# Minibinder design against RhaR

The target was the HTH-type transcriptional activator RhaR from Bacteroidota, possibly a single domain of it.

Target sequence: MEDFRKDIDIEDVAKGLNMSYSTFRKVFKAYTGFAPAQYLQEIRIQHAKELLTNTNLNIKEIAFESGFENPEYFFTAFKNKTGYTPIQYRNFTQGKISI

Starting binder: MGEREREREREREREEADRIADEIVARVFRRARPPPGSTRENEFKVKLAMIKEEASLYKHPSLVFEAGRRKLEDIFRRQ

Co-folded model of the target and the binder:
């Protein structure tokens, strides 16, 4: 299965801006400190945090609503970025346990 | 009754997209820092790309992107 980022294909974004992909990636990183894929991952995790805090969607639904290709990638990426599983994070932010 | 409800739903969607776009634009300005030798054109392009990526995560990505694009264009026009 292809990456969910295919719907926001960075090469298509660069083309729409009249930039080669390699130039776009270099400029984007110079301006943001992140490669485009790293930036996209950062905002996906941020969106998942919001859903975990503010909704009762199950974890699989949150993975897809946050643009992850499957729940396994989501679990791994979320834990790597936050230090917590999605369930642990939800429990903390919805007041069920202290962090 | 259906048409009035649809129009009010579209208005709610536009208002929500506008609020989201405000937040996205603010984040984009905090996160993108033009390096030495940068151009206004490249700054606009990078920020527009960031808005497009963030907008894609919302229920109505076209509405959010277009709202964010207009806000960015307005800011760059004033400068």

All structures and binding effects described here were computed, and none was measured in an experiment.

Trial 1. The binder edits were Asn42 to Met and Leu48 to Val, both in helix 2. Asn42 had rested against target Val27 and Tyr31, while Leu48 grazed target Leu17. Predicted binding was greatly reduced, and the starting design remained the incumbent. The variant had no reliable placement, perhaps because position 42 needed a compact polar side chain.

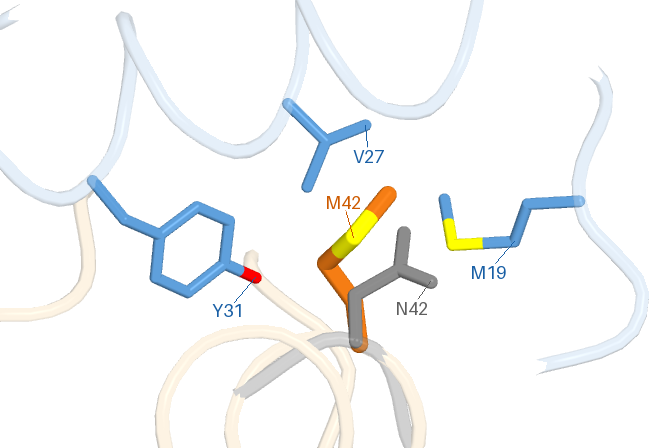
Asn42 to Met, overlaid on the earlier pose, with the old side chain gray, the new one orange and target Met19, Val27 and Tyr31 blue. Each close-up shows one of several predicted models, with close polar atoms joined by dashes; some don't hold up in repeat predictions, and the text doesn't count them.

Trial 2. The same binder positions were edited, Asn42 to Leu and Leu48 to Ile. The result was a large predicted loss, again with no dependable pose. Leucine is close to asparagine in size, so lost polarity may have mattered, although the edit at 48 could also have been responsible.

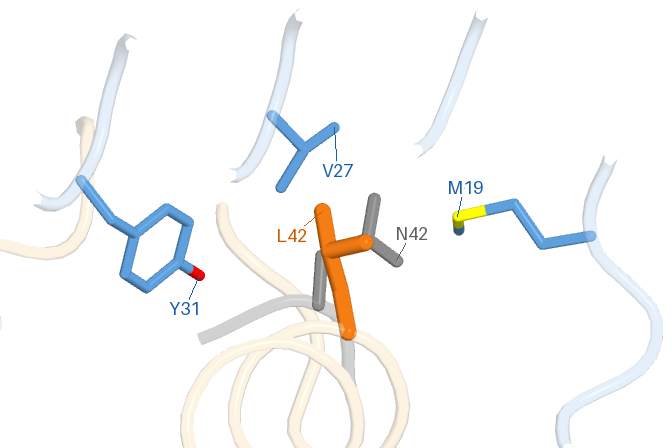
Asn42 to Leu beside target Met19, Val27 and Tyr31.

Trial 3. Binder Val28, in helix 1 and without steady target contact, went to Trp, and Val46 to Met. Val46 had nestled among target Val27, Phe28 and Tyr31. The modelled interface deteriorated sharply and its geometry became uncertain. Either larger side chain may have crowded its surroundings.

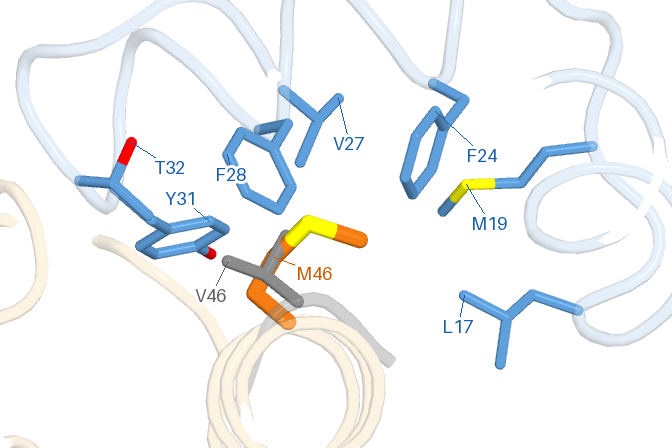
Val46 to Met among target residues including Val27, Phe28 and Tyr31.

Trial 4. The binder edits were Ala32 to Val, in the loop after helix 1, and Pro61 to Ala, in helix 3. Ala32 had only brushed target Tyr31, and Pro61 had no lasting contact. Predicted binding was improved, and this variant became the incumbent. Val32 packed against target Tyr31, Ala61 stayed clear of the target, and binder Lys59 reached target Phe4. Fuller coverage of the tyrosine ring or a more regular helix 3 could explain the gain.

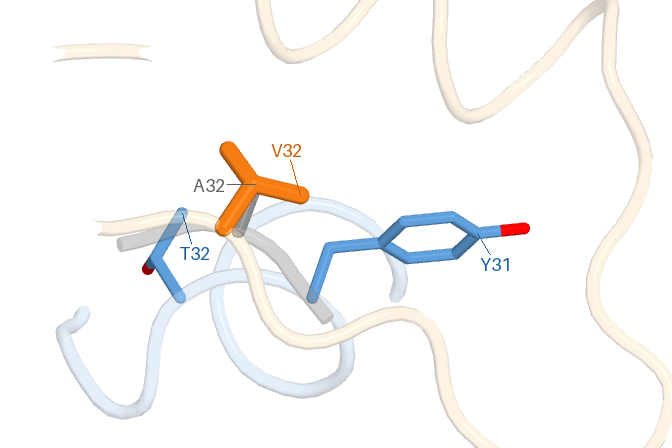
Ala32 to Val beside target Tyr31 and Thr32.

Trial 5. Binder Pro35 went to Val and Leu57 to Lys. The loop proline had touched target Ala30 and Tyr31, and the helix 2 leucine had lain against target Ile43, Arg44 and His47. A large predicted loss followed, with no convincing pose. The loop may have needed proline's rigidity, and lysine would have brought positive charge close to target Arg44.

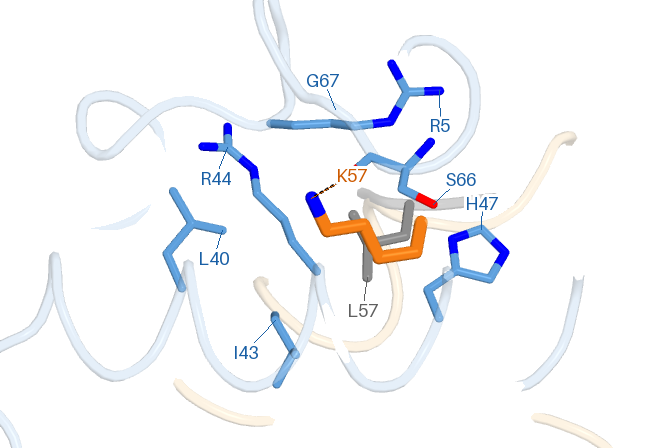
Leu57 to Lys near target Ile43, Arg44 and His47.

Trial 6. The binder edits were Arg33 to Phe and Glu53 to Asn. Arg33 had formed a main-chain hydrogen bond with the backbone of target Tyr31, and Glu53 had touched target Ile8. Predicted binding fell steeply, and the binder could not be placed with confidence. Phenylalanine can make the same backbone bond, so any harm at 33 was probably indirect, while asparagine may have lacked reach at 53.

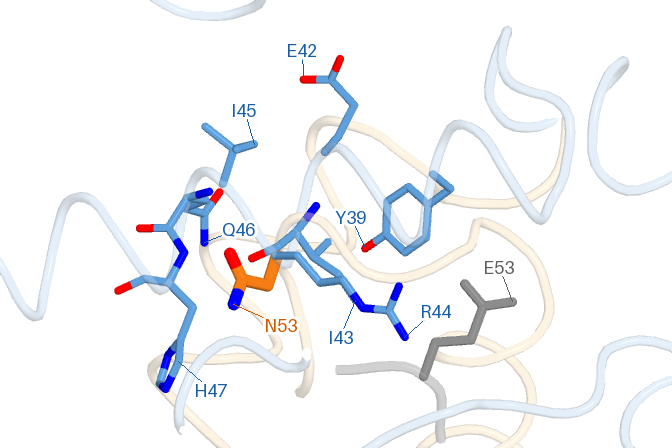
Glu53 to Asn, overlaid on the earlier pose, near target Tyr39, Ile43 and Arg44.

Trial 7. Binder Val32, against target Tyr31, went to Met, and Glu54, against target Ile43, also went to Met. The modelled interface deteriorated badly. Both methionines kept those partners, but binder Lys45 lost touch with target Met19. These contacts did little to explain so large a drop.

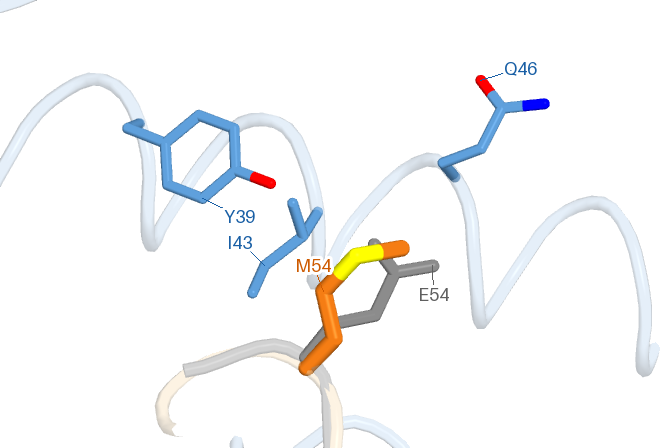
Glu54 to Met near target Tyr39, Ile43 and Gln46.

Trial 8. The binder edits were Pro35 to Leu and Glu43 to Asp. Both old residues had touched target Tyr31, and the proline also met target Ala30. Predicted binding was much reduced. Asp43 still reached the tyrosine, but Leu35 kept only Ala30. Binder Pro34's packing and Arg33's backbone bond to the tyrosine disappeared, as did the contact between binder Lys59 and target Phe4. The loop had plausibly loosened without its proline.

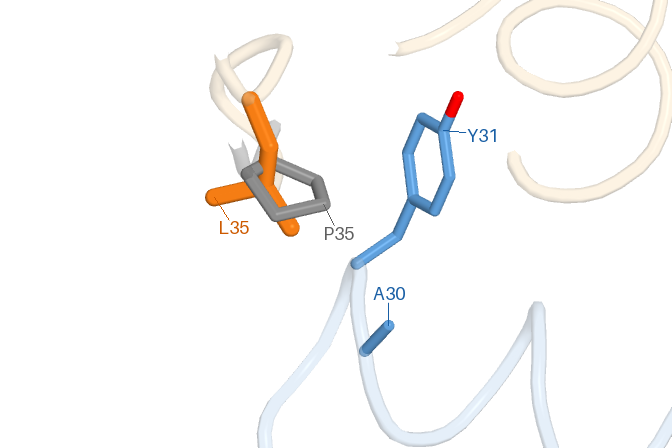
Pro35 to Leu beside target Ala30 and Tyr31.

Trial 9. Binder Val28, now skimming target Tyr39, went to Leu, and Tyr58, lying against target His47, went to Gln. This gave a large predicted loss. Leu28 remained marginal and Gln58 held no steady contact. Binder Glu43 gained a backbone bond to target Tyr31, and Glu53 reached target Tyr39. However, binder Arg33, Leu57 and Lys59 lost their links to target Tyr31, His47 and Phe4, respectively. An aromatic ring at 58 may have helped seat this end of helix 2.

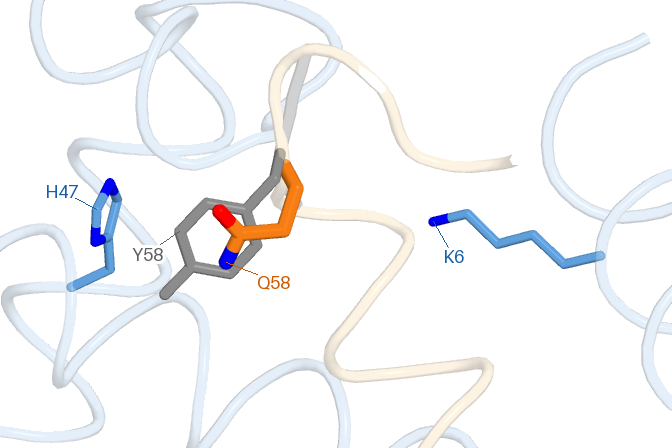
Tyr58 to Gln near target Lys6 and His47.

Trial 10. The binder edits were Ser38 to Val and Glu43 to His, at positions that had both touched target Tyr31. The modelled interface became far poorer, and no trustworthy pose emerged. A branched residue in the loop or the loss of glutamate may have upset the fit around the tyrosine.

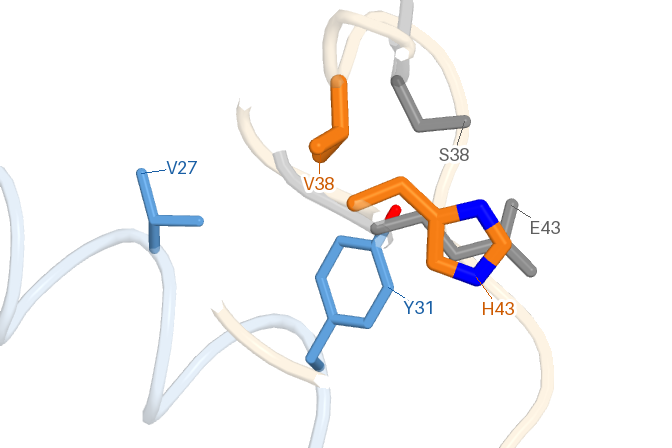
Glu43 to His and Ser38 to Val near target Val27 and Tyr31.

Trial 11. Binder Arg31, which had hydrogen-bonded to target Tyr39 from helix 1, went to Asn. Glu43, against target Tyr31, went to Lys. Predicted binding dropped heavily, leaving the pose unresolved. Asparagine may have been too short for the bond, and the charge reversal at 43 was another possible cause.

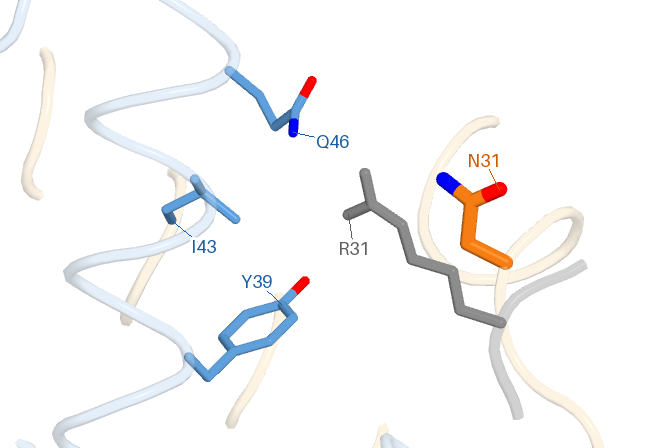
Arg31 to Asn near target Tyr39, Ile43 and Gln46.

Trial 12. The binder edits were Arg33 to Met and Asn42 to Phe. Arg33 had supplied the backbone bond to target Tyr31, and Asn42 had touched that residue and target Val27. The predicted loss was large, with no credible placement. As in earlier trials, hydrophobic side chains seemed ill suited to these positions, though neither edit was tested alone.

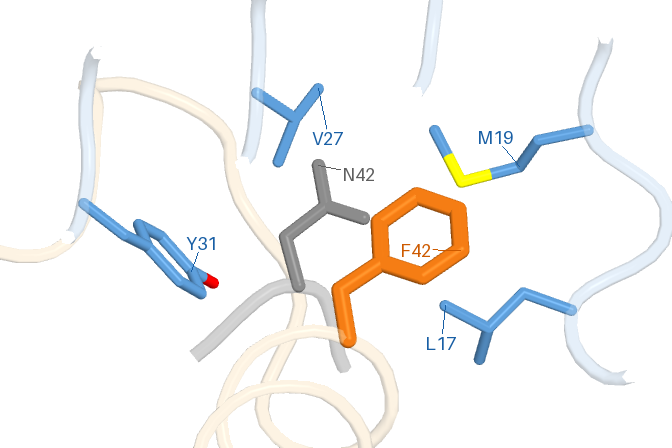
Asn42 to Phe near target Leu17, Met19, Val27 and Tyr31.

Trial 13. Binder Phe29, in helix 1 and making no steady target contact, went to Arg. Lys52, against target Val13, went to Leu. The outcome was a predicted gain, and the variant replaced the incumbent. Leu52 bridged target Ile8 and Val13, while Arg29 stayed off the interface. Binder Glu53 reached target Leu40, Ser62 made a backbone bond to target Asp3, and Ala61 took over from Lys59 at target Phe4. Leucine probably suited this aliphatic patch better than a charged residue, though Arg29 may also have contributed.

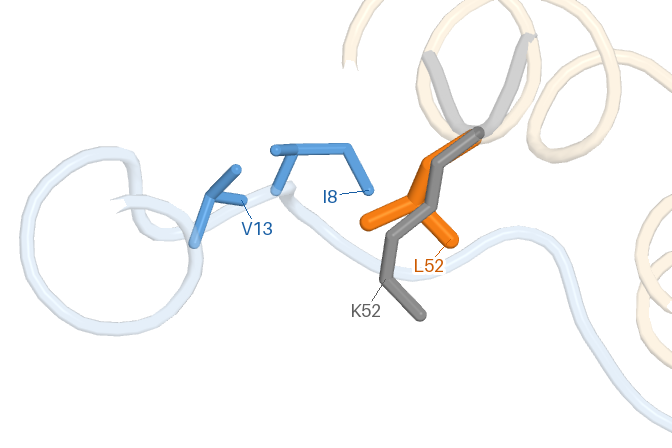
Lys52 to Leu beside target Ile8 and Val13.

Trial 14. The binder edits were Glu43 to Arg and Ser56 to Lys, where the old residues had touched target Tyr31 and Ile8, respectively. Predicted binding was sharply reduced. Both contacts survived, and Lys56 added a hydrogen bond to the Ile8 backbone. Yet binder Leu57 lost its backbone bond to target Arg5 and its packing on Arg44, and binder Tyr58 left target His47. The longer residue at 56 may have displaced the helix end.

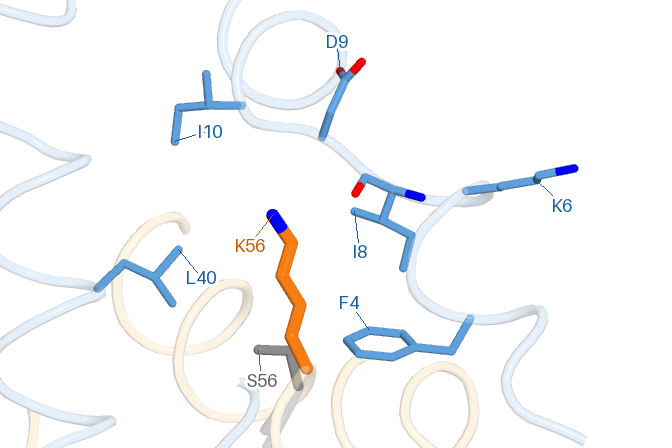
Ser56 to Lys near target Phe4, Lys6, Ile8 and Leu40.

Trial 15. Binder Met50 went to Val and Leu57 to Tyr. Met50 had spanned target Phe28, Thr32 and Tyr39, while Leu57 had touched target Ile43, Arg44 and His47 and made the backbone bond to Arg5. The modelled interface deteriorated greatly. Val50 fell short of Thr32. Tyr57 kept the packing and hydrogen-bonded to Arg44, but the Arg5 bond vanished and binder Tyr58 lost His47. Too little bulk at 50 or too much at 57 could account for the result.

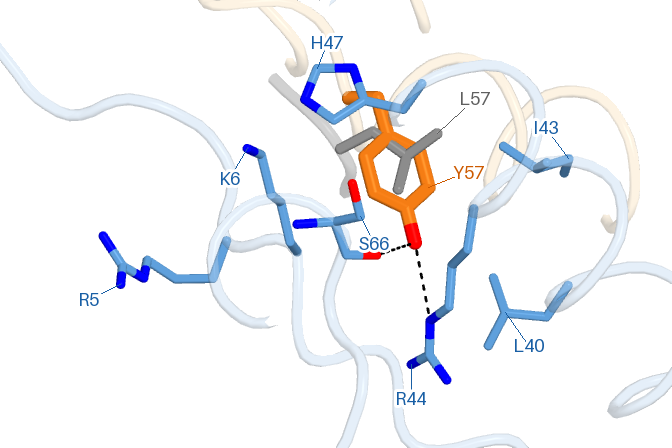
Leu57 to Tyr near target Arg5, Ile43, Arg44 and His47.

Trial 16. The binder edits were Asn42 to Gln, next to target Val27 and Tyr31, and Ser56 to Phe, next to target Ile8. A large predicted loss resulted. Those contacts persisted, Gln42 added a hydrogen bond to Tyr31, and binder Glu53 reached Ile8, but binder Ser62 lost its backbone bond to target Asp3. Bulk at 56 may have shifted the target's N-terminal loop, or polarity alone may not have sufficed at 42.

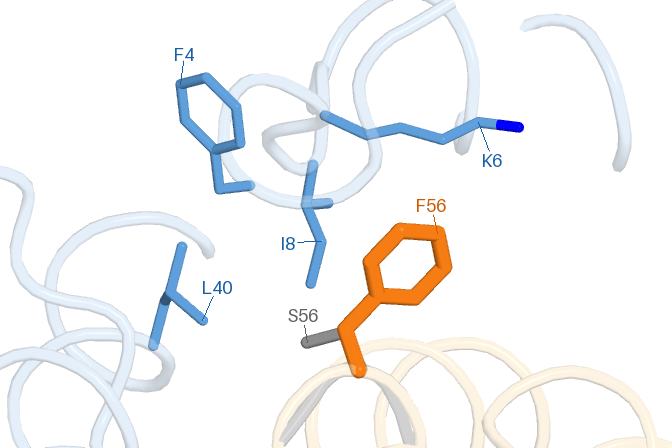
Ser56 to Phe near target Phe4, Lys6, Ile8 and Leu40.

Trial 17. Binder Thr39, whose backbone had bonded to target Tyr31, went to Tyr, and Ser56, against target Ile8, went to Met. Predicted binding was again far weaker. The bond at 39 survived, Met56 touched target Phe4 and Ile8, and binder Glu53 reached Ile8. However, binder Ala49 left target Phe28, and the backbone bonds from binder Leu57 and Ser62 to target Arg5 and Asp3 were lost. Crowding at 56 was again a plausible cause.

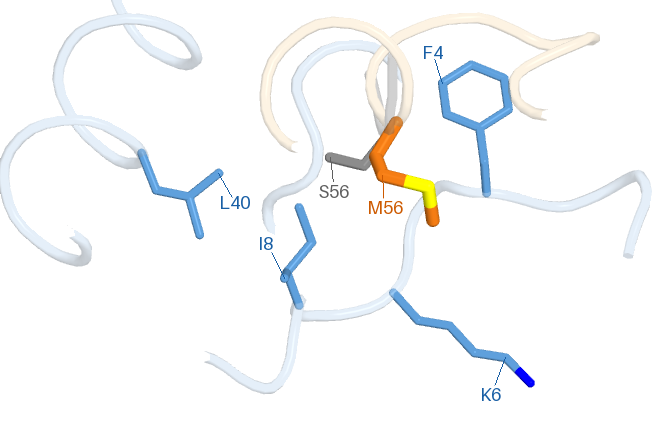
Ser56 to Met near target Phe4, Lys6, Ile8 and Leu40.

The best design was the incumbent from trial 13, carrying Phe29 to Arg, Ala32 to Val, Lys52 to Leu and Pro61 to Ala. Its predicted binding was far better than that of the starting binder, and its interface was modelled with confidence.

Final binder: MGEREREREREREREEADRIADEIVARVRRRVRPPPGSTRENEFKVKLAMILEEASLYKHASLVFEAGRRKLEDIFRRQ

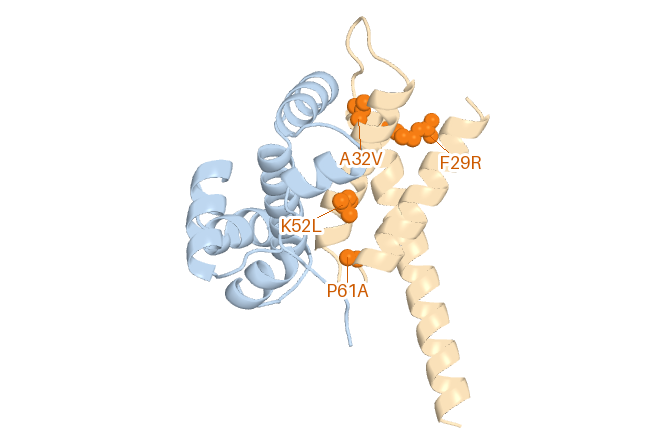
The final complex, with the target pale blue, the binder pale orange and side chains that differ from the start as orange spheres.

Because edits came in pairs, the preferences of single positions remained inferences. The predictions favored enclosing target Tyr31 with binder Val32, Pro34, Pro35, a small Ser38 and the polar Asn42 and Glu43, supported by backbone bonds from Arg33 and Thr39. Along helix 2, they favored nonpolar side chains of fitting size: binder Val46, Ala49 and Met50 around target Phe28, Leu52 on target Ile8 and Val13, and Leu57 against target Ile43, Arg44 and His47, with aromatic binder Tyr58 alongside. Long polar side chains supplied hydrogen bonds, from binder Arg31 and Glu54 to target Tyr39, and from binder Lys45 and Glu53 to the backbones of target Leu17 and Leu40. Binder Ala61 and Ser62 held target Phe4 and Asp3.

The predictions argued against replacing binder Pro35, Asn42, Glu43 or Leu57, putting a hydrophobic residue at 33, or enlarging Ser56. They did not favor designs that gained a local hydrogen bond while giving up neighboring contacts with the target's N-terminal loop.